# A minibinder on the strand surface of a DUF5655 protein

The surface covered by this binder was a set of β-strands rich in aromatic and aliphatic side chains, bordered by loops, charged residues and part of a helix. It belonged to a DUF5655 domain-containing protein from Candidatus Lokiarchaeota, and the binder was a largely helical miniprotein of 87 residues. All structures and binding outcomes here were predicted, and none was measured.

Target sequence: MKNKFSLEIKAEIDEIKHKIQVWKNLFDIEIELYIDGWAIFLREKNIYPRIIIIFKSYENCSYSIKSFEVHLKNYKDEEFKELYSIENIKDQKYLLNELKEVIYGKDLINNASKNYKNTFLK

Starting binder: MSKLRRLVMEEMLESEEVLENFYRKFKERFGDIPEYEEFDRMMEEIRRAEDPEEKRRLIREFKRAFFDAIEEKGLEEFESFSDSFNN

Predicted complex (target, then binder):
């Protein structure tokens, strides 16, 4: 990861970070760089403990969004229950639109629909 | 937090080709360590597997062994770059 590649990755992350600042009062935002991609973690501050992760795989040239409900086990360990996952997003505008929908509760609604279908109400 | 970082890393490595490319890049960056002999053997087993479910199981086993080892050795490449973004 040399000068030009690092600058392009930094510019991309900075652009996305600026666009999600509208939600800074709802989430603590943390960014991680890996050998083969990057991730942005949005940890919900006060309401329904969720973590929403957007990440990019360099080799797949695609974005993903995952969200998790956070549970504390024995006061020491965080456990994570997946609420939502979408992969192979190619376009940043689509990524940001999908992220907005997840932030406003798409993951919770979809998870509730799966639980409803799994109950004997059908 | 480290559980989610590892989960994300493992999700990025979903196929044999992607995992092999990542492993090659890792070896170039961190140099030779004794565990590579075993990891190379595991990668060959993944390559030879023809049953898709067997291949997926072997990939999961490789990822678990690999990330356990790098965490134990403290080969934490992420932290020096990430700090410039997290303010």
């Amino acid at each position: 990861m040399k000068n030009k590649f690092s600058l392009e990755i930094k510019a991309e992350i900075d652009e996305i970070k600026h666009k999600i600042q509208v939600w800074k009062n709802l989430f603590d935002i943390e960014i991680e760089l890996y050998i083969d991609g990057w991730a942005i973690f949005l940890r919900e501050k006060n309401i329904y403990p969720r973590i929403i992760i957007i990440f990019k795989s360099y080799e797949n040239c695609s974005y993903s969004i995952k969200s998790f409900e956070v549970h504390l086990k024995n006061y020491k360990d965080e456990e994570f229950k997946e609420l939502y996952s979408i992969e192979n997003i190619k376009d940043q505008k689509y990524l940001l639109n999908e992220l907005k929908e997840v932030i406003y509760g798409k993951d919770l609604i979809n998870n509730a629909s799966k639980n409803y279908k799994n109950t004997f109400l059908k | 937090m480290s559980k989610l970082r590892r989960l994300v890393m493992e999700e990025m490595l979903e196929s044999e080709e992607v995992l092999e490319n990542f492993y090659r890049k890792f070896k170039e960056r961190f140099g030779d360590i004794p565990e590579y002999e075993e990891f190379d053997r595991m990668m060959e087993e993944i390559r030879r597997a023809e049953d898709p479910e067997e291949k997926r199981r072997l990939i999961r086993e490789f990822k678990r062994a690999f990330f356990d080892a790098i965490e134990e050795k403290g080969l934490e490449e992420f932290e020096s770059f990430s700090d410039s973004f997290n303010n």

The binder's first helix laid Leu4, Leu7, Val8 and Met12 across the strands. Its second helix met the target's loop residues Ile35 and Glu59, while its tail placed Phe81 and Phe85 against target Leu33. Each candidate was made from, and compared with, the best design so far, called the template.

## The loop at target Ile35 and the neighbouring strands

The first candidate combined Phe22Leu and Lys25Arg in the binder's second helix, where both original residues rested against target Ile35. It came out behind in the prediction. No reliable bound arrangement emerged. Leucine may have covered Ile35 less well than the aromatic ring, but the two mutations could not be judged separately.

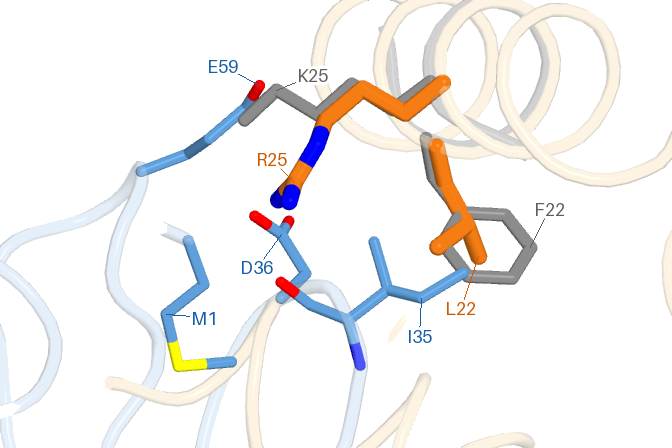
Phe22Leu and Lys25Arg overlaid on the template's pose, with old side chains in gray, new ones in orange, and target Met1, Ile35, Asp36 and Glu59 in blue. The close-ups each come from a single predicted structure, whose polar contacts are dashed; the text goes by what most predictions agree on, which may be fewer bonds.

Leu4Val was paired with Phe22Met. Binder Leu4 sat among target Ile51, Ile53, Phe68 and Phe80, and Phe22 lay against target Ile35. The result was a large predicted loss, and the binder could not be placed with confidence. The shorter valine may have underfilled the hydrophobic patch, although the mutation at position 22 could also have been responsible.

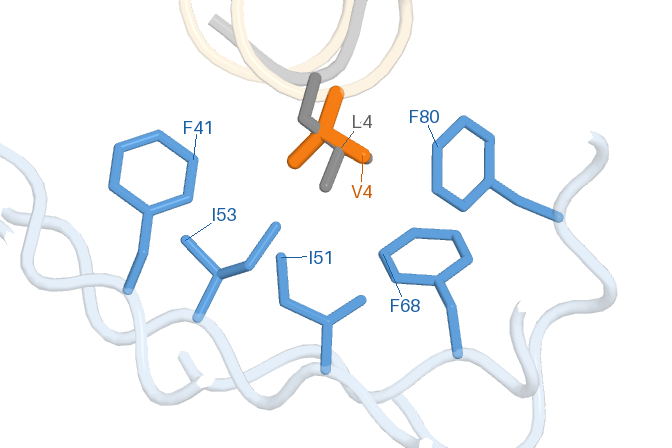
Leu4Val among target Phe41, Ile51, Ile53, Phe68 and Phe80.

Arg5Lys changed a first-helix residue that formed a salt bridge with target Glu32 and leaned on Tyr34. Predicted affinity was about the same, and the template was kept. The lysine bridged to target Glu30 and Glu32, touched Phe41 and made a backbone hydrogen bond to Tyr34. One long, positively charged side chain could apparently stand in for another.

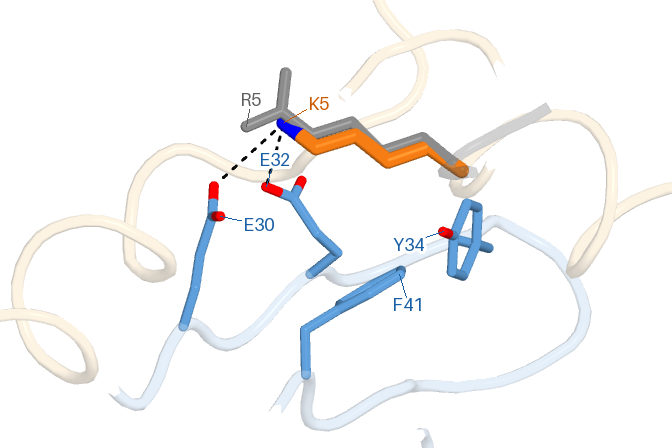
Arg5Lys beside target Glu30, Glu32, Tyr34 and Phe41.

The next candidate carried Glu17Lys in the second helix and Phe81Trp in the tail. Glu17 only grazed target Glu59, whereas Phe81 lay on target Leu33. The pair was predicted to destabilize the complex severely, leaving no dependable pose. Since lysine should suit an acidic neighbour, the bulkier tryptophan was the more plausible cause, though neither was tested alone.

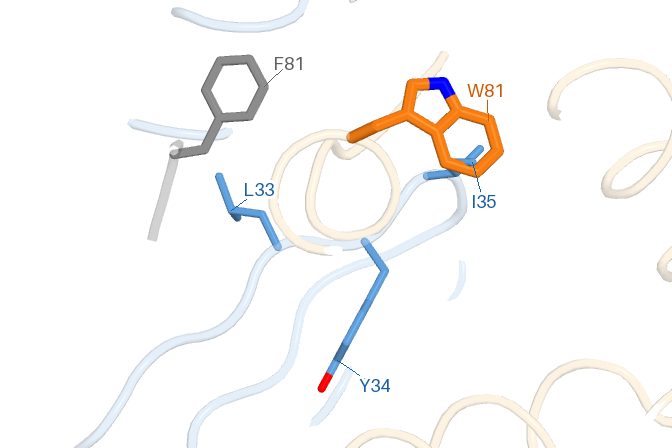
Phe81Trp overlaid on the template's pose, near target Leu33, Tyr34 and Ile35.

Arg5Ala returned to the arginine that engaged target Glu32 and Tyr34. This candidate came out far behind in the prediction, and its position on the target was uncertain. Alanine has neither a charge to complement the acidic residues nor the length to reach the aromatic ones. Lysine offered both, which probably explained the difference.

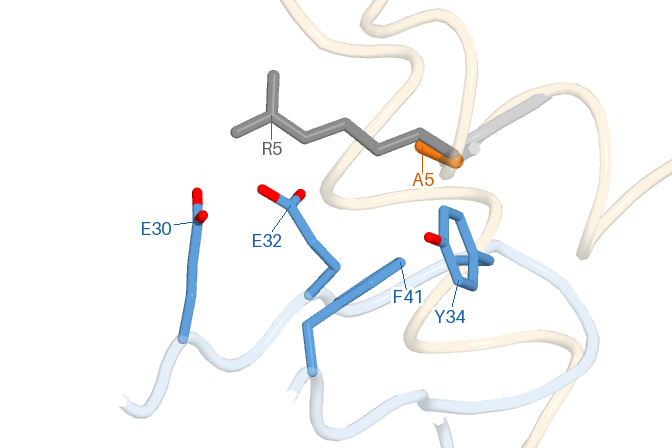
Arg5Ala overlaid on the template's pose, with target Glu30, Glu32, Tyr34 and Phe41.

## The loop at target Glu59 and the hydrophobic patch

Val18Ala shortened a second-helix residue that lightly brushed target Glu59 and Asn60. It brought a predicted gain and became the template. Ala18 settled against Glu59, while binder Glu14 lost its hydrogen bond to Asn60. The smaller side chain may have let the helix sit closer, and alanine also favors helical structure more than valine does.

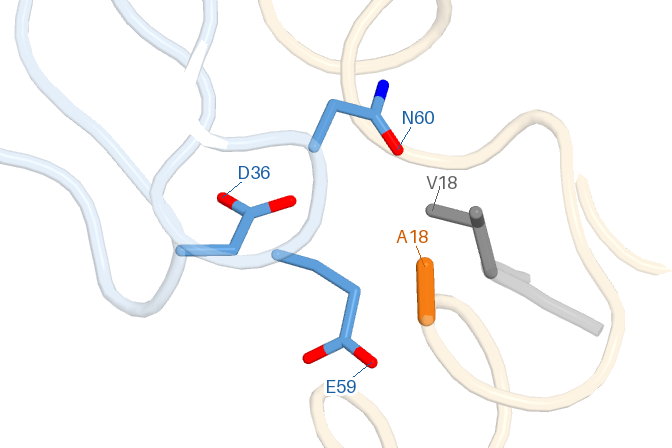
Val18Ala near target Asp36, Glu59 and Asn60.

Leu4Gln replaced the leucine surrounded by target Ile51, Ile53, Phe68 and Phe80. Predicted affinity was far lower, and no convincing complex was found. Here position 4 had changed alone. A polar amide among these hydrocarbon side chains would give up its hydrogen bonds to water with little to replace them, a likely reason for the loss.

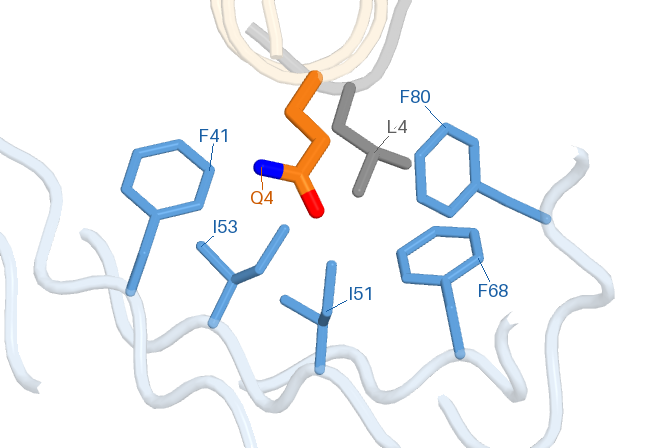
Leu4Gln overlaid on the template's pose, among target Phe41, Ile51, Ile53, Phe68 and Phe80.

## The backbone at target Ile35 and the rim

Glu79Ile altered a residue in the binder's fifth helix that had no consistent contact with the target. The mutation was predicted to stabilize the complex and was carried forward. Backbone hydrogen bonds now joined Ile79 to target Ile35 and binder Phe81 to target Leu33. Farther away, binder Glu11 gained a salt bridge with target Lys66, and binder Phe85 met target Asp14. A sizeable nonpolar residue may have helped this segment settle beside the target.

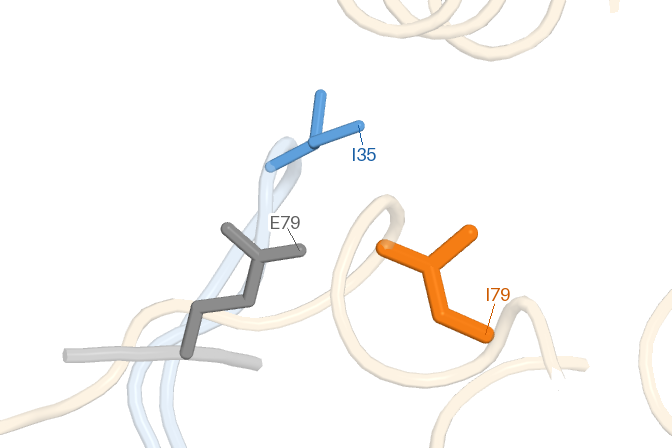
Glu79Ile beside target Ile35, with the previous binder overlaid on the new pose.

Glu28Tyr lay in the second helix, where the glutamate made only glancing contact with target Met1. The prediction was essentially unchanged, so Glu28 stayed. The tyrosine found no lasting partner on the target, suggesting that this position was too peripheral for an added ring to matter.

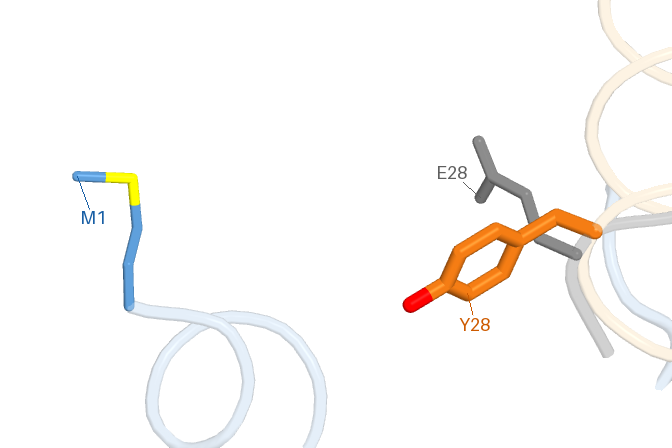
Glu28Tyr with target Met1.

## The surface from target Phe55 to Ile35

Glu11Pro affected a first-helix residue that lay against target Phe55 and formed a salt bridge with Lys66, while sitting close to the like-charged Glu87. It was predicted to be highly damaging. The binder had no well-defined placement afterward. Proline removed the charge and probably distorted the helix, since it cannot donate a backbone hydrogen bond, so the loss did not reveal the value of the salt bridge alone.

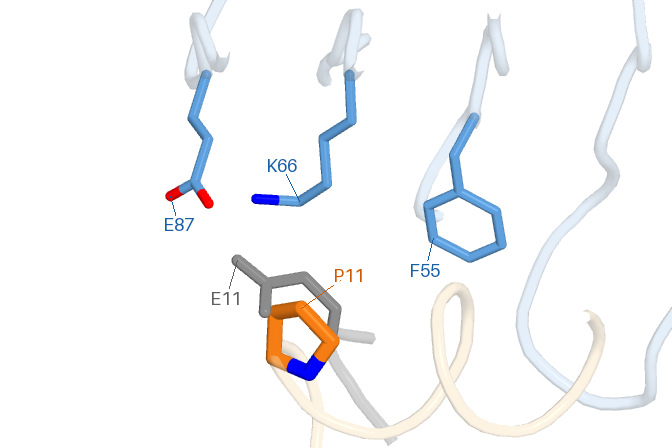
Glu11Pro near target Phe55, Lys66 and Glu87.

Met12Glu changed the next residue along, a methionine nestled against target Tyr34, Asp36, Gly37, Phe55 and Ser57. A large predicted loss followed, with no trustworthy pose to inspect. Glutamate would have brought a negative charge against aromatic rings and close to Asp36, a setting that likely suited a flexible, neutral side chain much better.

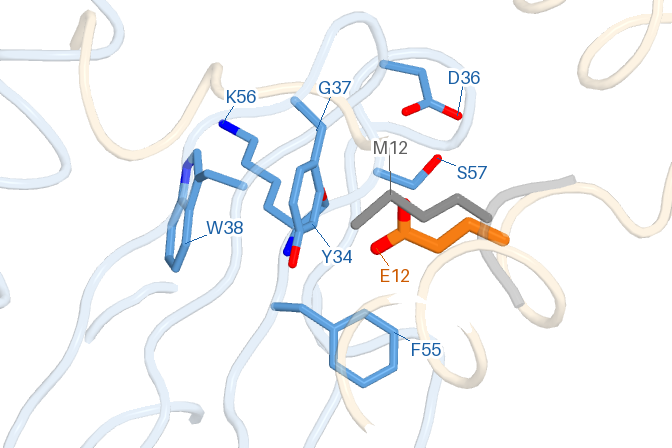
Met12Glu overlaid on the template's pose, with target residues including Tyr34, Asp36, Gly37, Phe55 and Ser57.

Ile79Met exchanged the isoleucine whose backbone was hydrogen-bonded to target Ile35. It was predicted to be tolerated, with no real advantage, and the template retained isoleucine. Met79 only skimmed target Leu33, Tyr34 and Ile35, and binder Phe85 lost its contact with target Asp14. The backbone bond had disappeared at no evident cost, so it was unlikely to be the whole reason for the earlier gain.

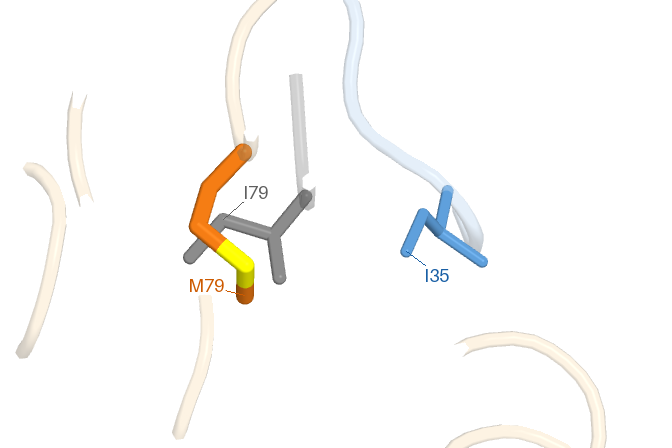
Ile79Met beside target Ile35.

## The charged borders and the aromatic strand surface

Lys3Val and Glu17Arg were introduced together. In the first helix, Lys3 rested on target Phe80, and in the second, Glu17 sat near the like charge of target Glu59. This candidate came out ahead in the prediction, and both mutations entered the template. Val3 touched target Phe80 and Lys122, while Arg17 lay against Glu59 and formed a salt bridge with it. Turning repulsion into attraction was a plausible benefit, but the valine's packing could have contributed as well.

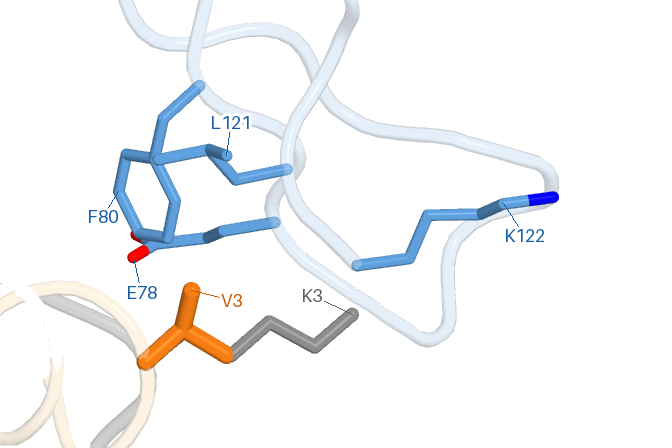
Lys3Val near target Glu78, Phe80, Leu121 and Lys122.

Met9Leu substituted a first-helix residue in contact with target Tyr34. Predicted affinity hardly moved, and methionine was retained. Leucine met the same ring, which suggested that either nonpolar side chain could cover it adequately.

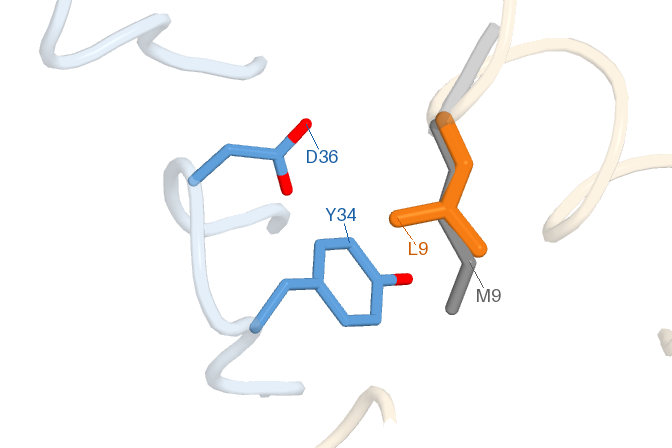
Met9Leu beside target Tyr34 and Asp36.

Another candidate joined Leu4His with Arg5Ile. Leu4 occupied the patch of target Ile51, Ile53, Phe68 and Phe80, and Arg5 contacted target Tyr34 and paired with Glu32. Together they were predicted to destabilize the complex greatly, and no binding mode could be assigned reliably. A polar ring in the patch and the removal of a positive charge both echoed earlier losses, although their shares here were unknown.

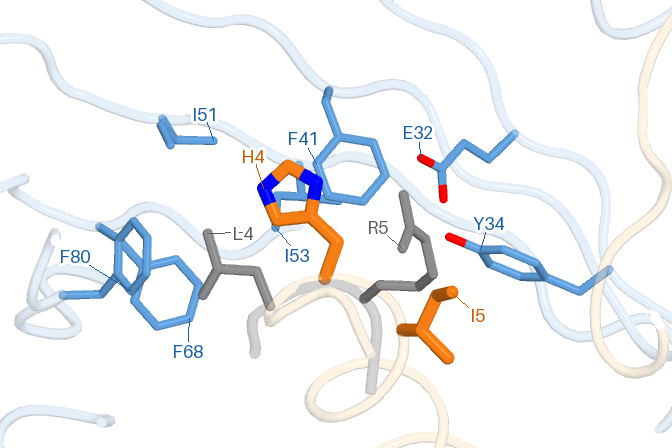
Leu4His and Arg5Ile overlaid on the template's pose, with target Glu32, Tyr34, Phe41, Ile51, Ile53, Phe68 and Phe80.

## Around target Tyr34 and Ile35

Arg5Lys appeared again, now with Phe26Ala in the second helix. Arg5 still engaged target Glu32 and Tyr34, and Phe26 pressed against target Ile35. The combination was predicted to be advantageous and became the template.

Lys5 kept the Tyr34 contact without a salt bridge, and Ala26 scarcely reached Ile35. Binder Arg29 and Ile79 now packed against Ile35, while binder Lys25 no longer did. Removing the ring may have allowed a better arrangement around this target residue. Arg5Lys alone had been neutral, which pointed toward Phe26Ala, but that comparison came from a different template.

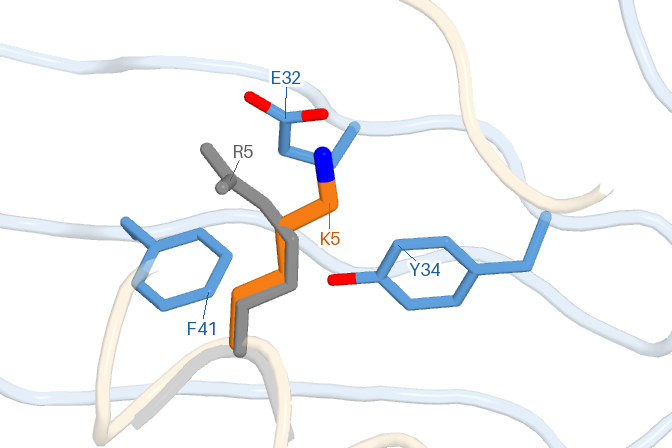
Arg5Lys with target Glu32, Tyr34 and Phe41.

Ile79Ala shortened a residue that by now both packed against target Ile35 and hydrogen-bonded to its backbone. Predicted affinity was much lower. Ala79 made only faint contact with target Leu33, Tyr34 and Ile35. Binder Phe85 lost its contact with target Asp14 and its backbone bond to Lys17, and binder Lys5 shifted from target Tyr34 to Glu30, Glu32 and Phe41. Methionine had been tolerated without the bond to Ile35, so nonpolar bulk seemed the likelier requirement.

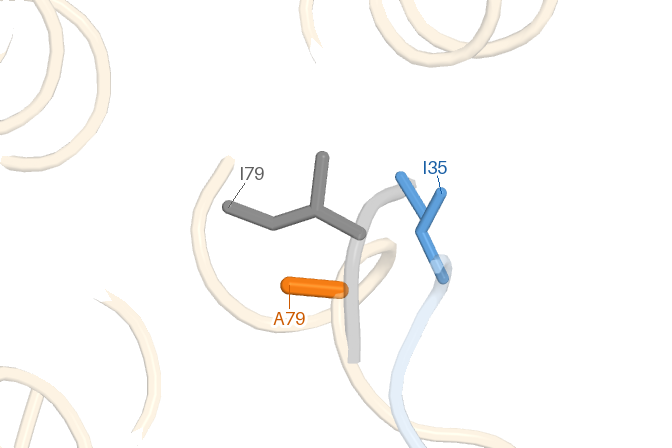
Ile79Ala beside target Ile35.

Leu13Ala was combined with Arg29Gln. Leu13, in the loop after the first helix, just reached target Asp36, while Arg29 in the second helix lay against target Ile35. The pair produced a steep predicted loss and no credible pose. Glutamine may have covered Ile35 less well, or Leu13 may have supported the binder's own fold, but the contacts did not explain so large an effect.

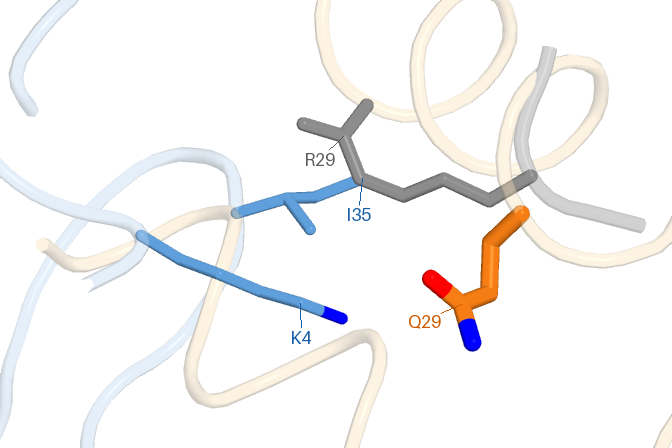
Arg29Gln overlaid on the template's pose, near target Lys4 and Ile35.

## The whole interface

The best design was the template established by Arg5Lys and Phe26Ala, which also carried Lys3Val, Glu17Arg, Val18Ala and Glu79Ile. It came out far ahead of the starting binder in the prediction, with a confidently modelled interface.

Final binder: MSVLKRLVMEEMLESERALENFYRKAKERFGDIPEYEEFDRMMEEIRRAEDPEEKRRLIREFKRAFFDAIEEKGLEEFISFSDSFNN

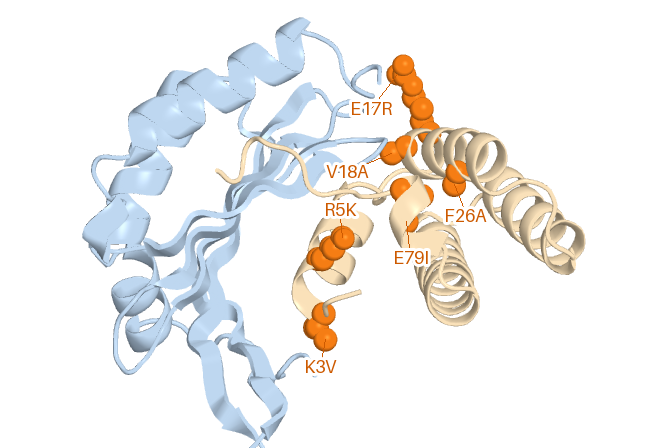
The final complex, with the target in pale blue, the binder in pale orange and the side chains that differ from the start as orange spheres.

The predictions favored an intact first helix presenting nonpolar side chains to the target's strands. Binder Leu4 filled the patch of target Ile51, Ile53, Phe68 and Phe80, Met12 lay against target Tyr34 and Phe55, and position 9 accepted methionine or leucine. Position 5 suited a long, positive side chain, either arginine or lysine, though no particular salt bridge appeared essential.

At the target's loops, the favored binder offered a small residue at 18 and a sizeable nonpolar one at 79. Arg17 opposite target Glu59 and Ala26 near target Ile35 belonged to favored pairs of mutations, without being tested alone. Binder Phe22 and Arg29 covered Ile35, and the tail held Phe81 and Phe85 against target Leu33, supported by backbone hydrogen bonds.

The predictions argued most clearly against a polar residue at binder position 4, a negative charge at 12, proline at 11, and alanine at 5 or 79. Mutations at 22, 29 and 81 occurred only in pairs with predicted losses, which made keeping those residues the cautious choice.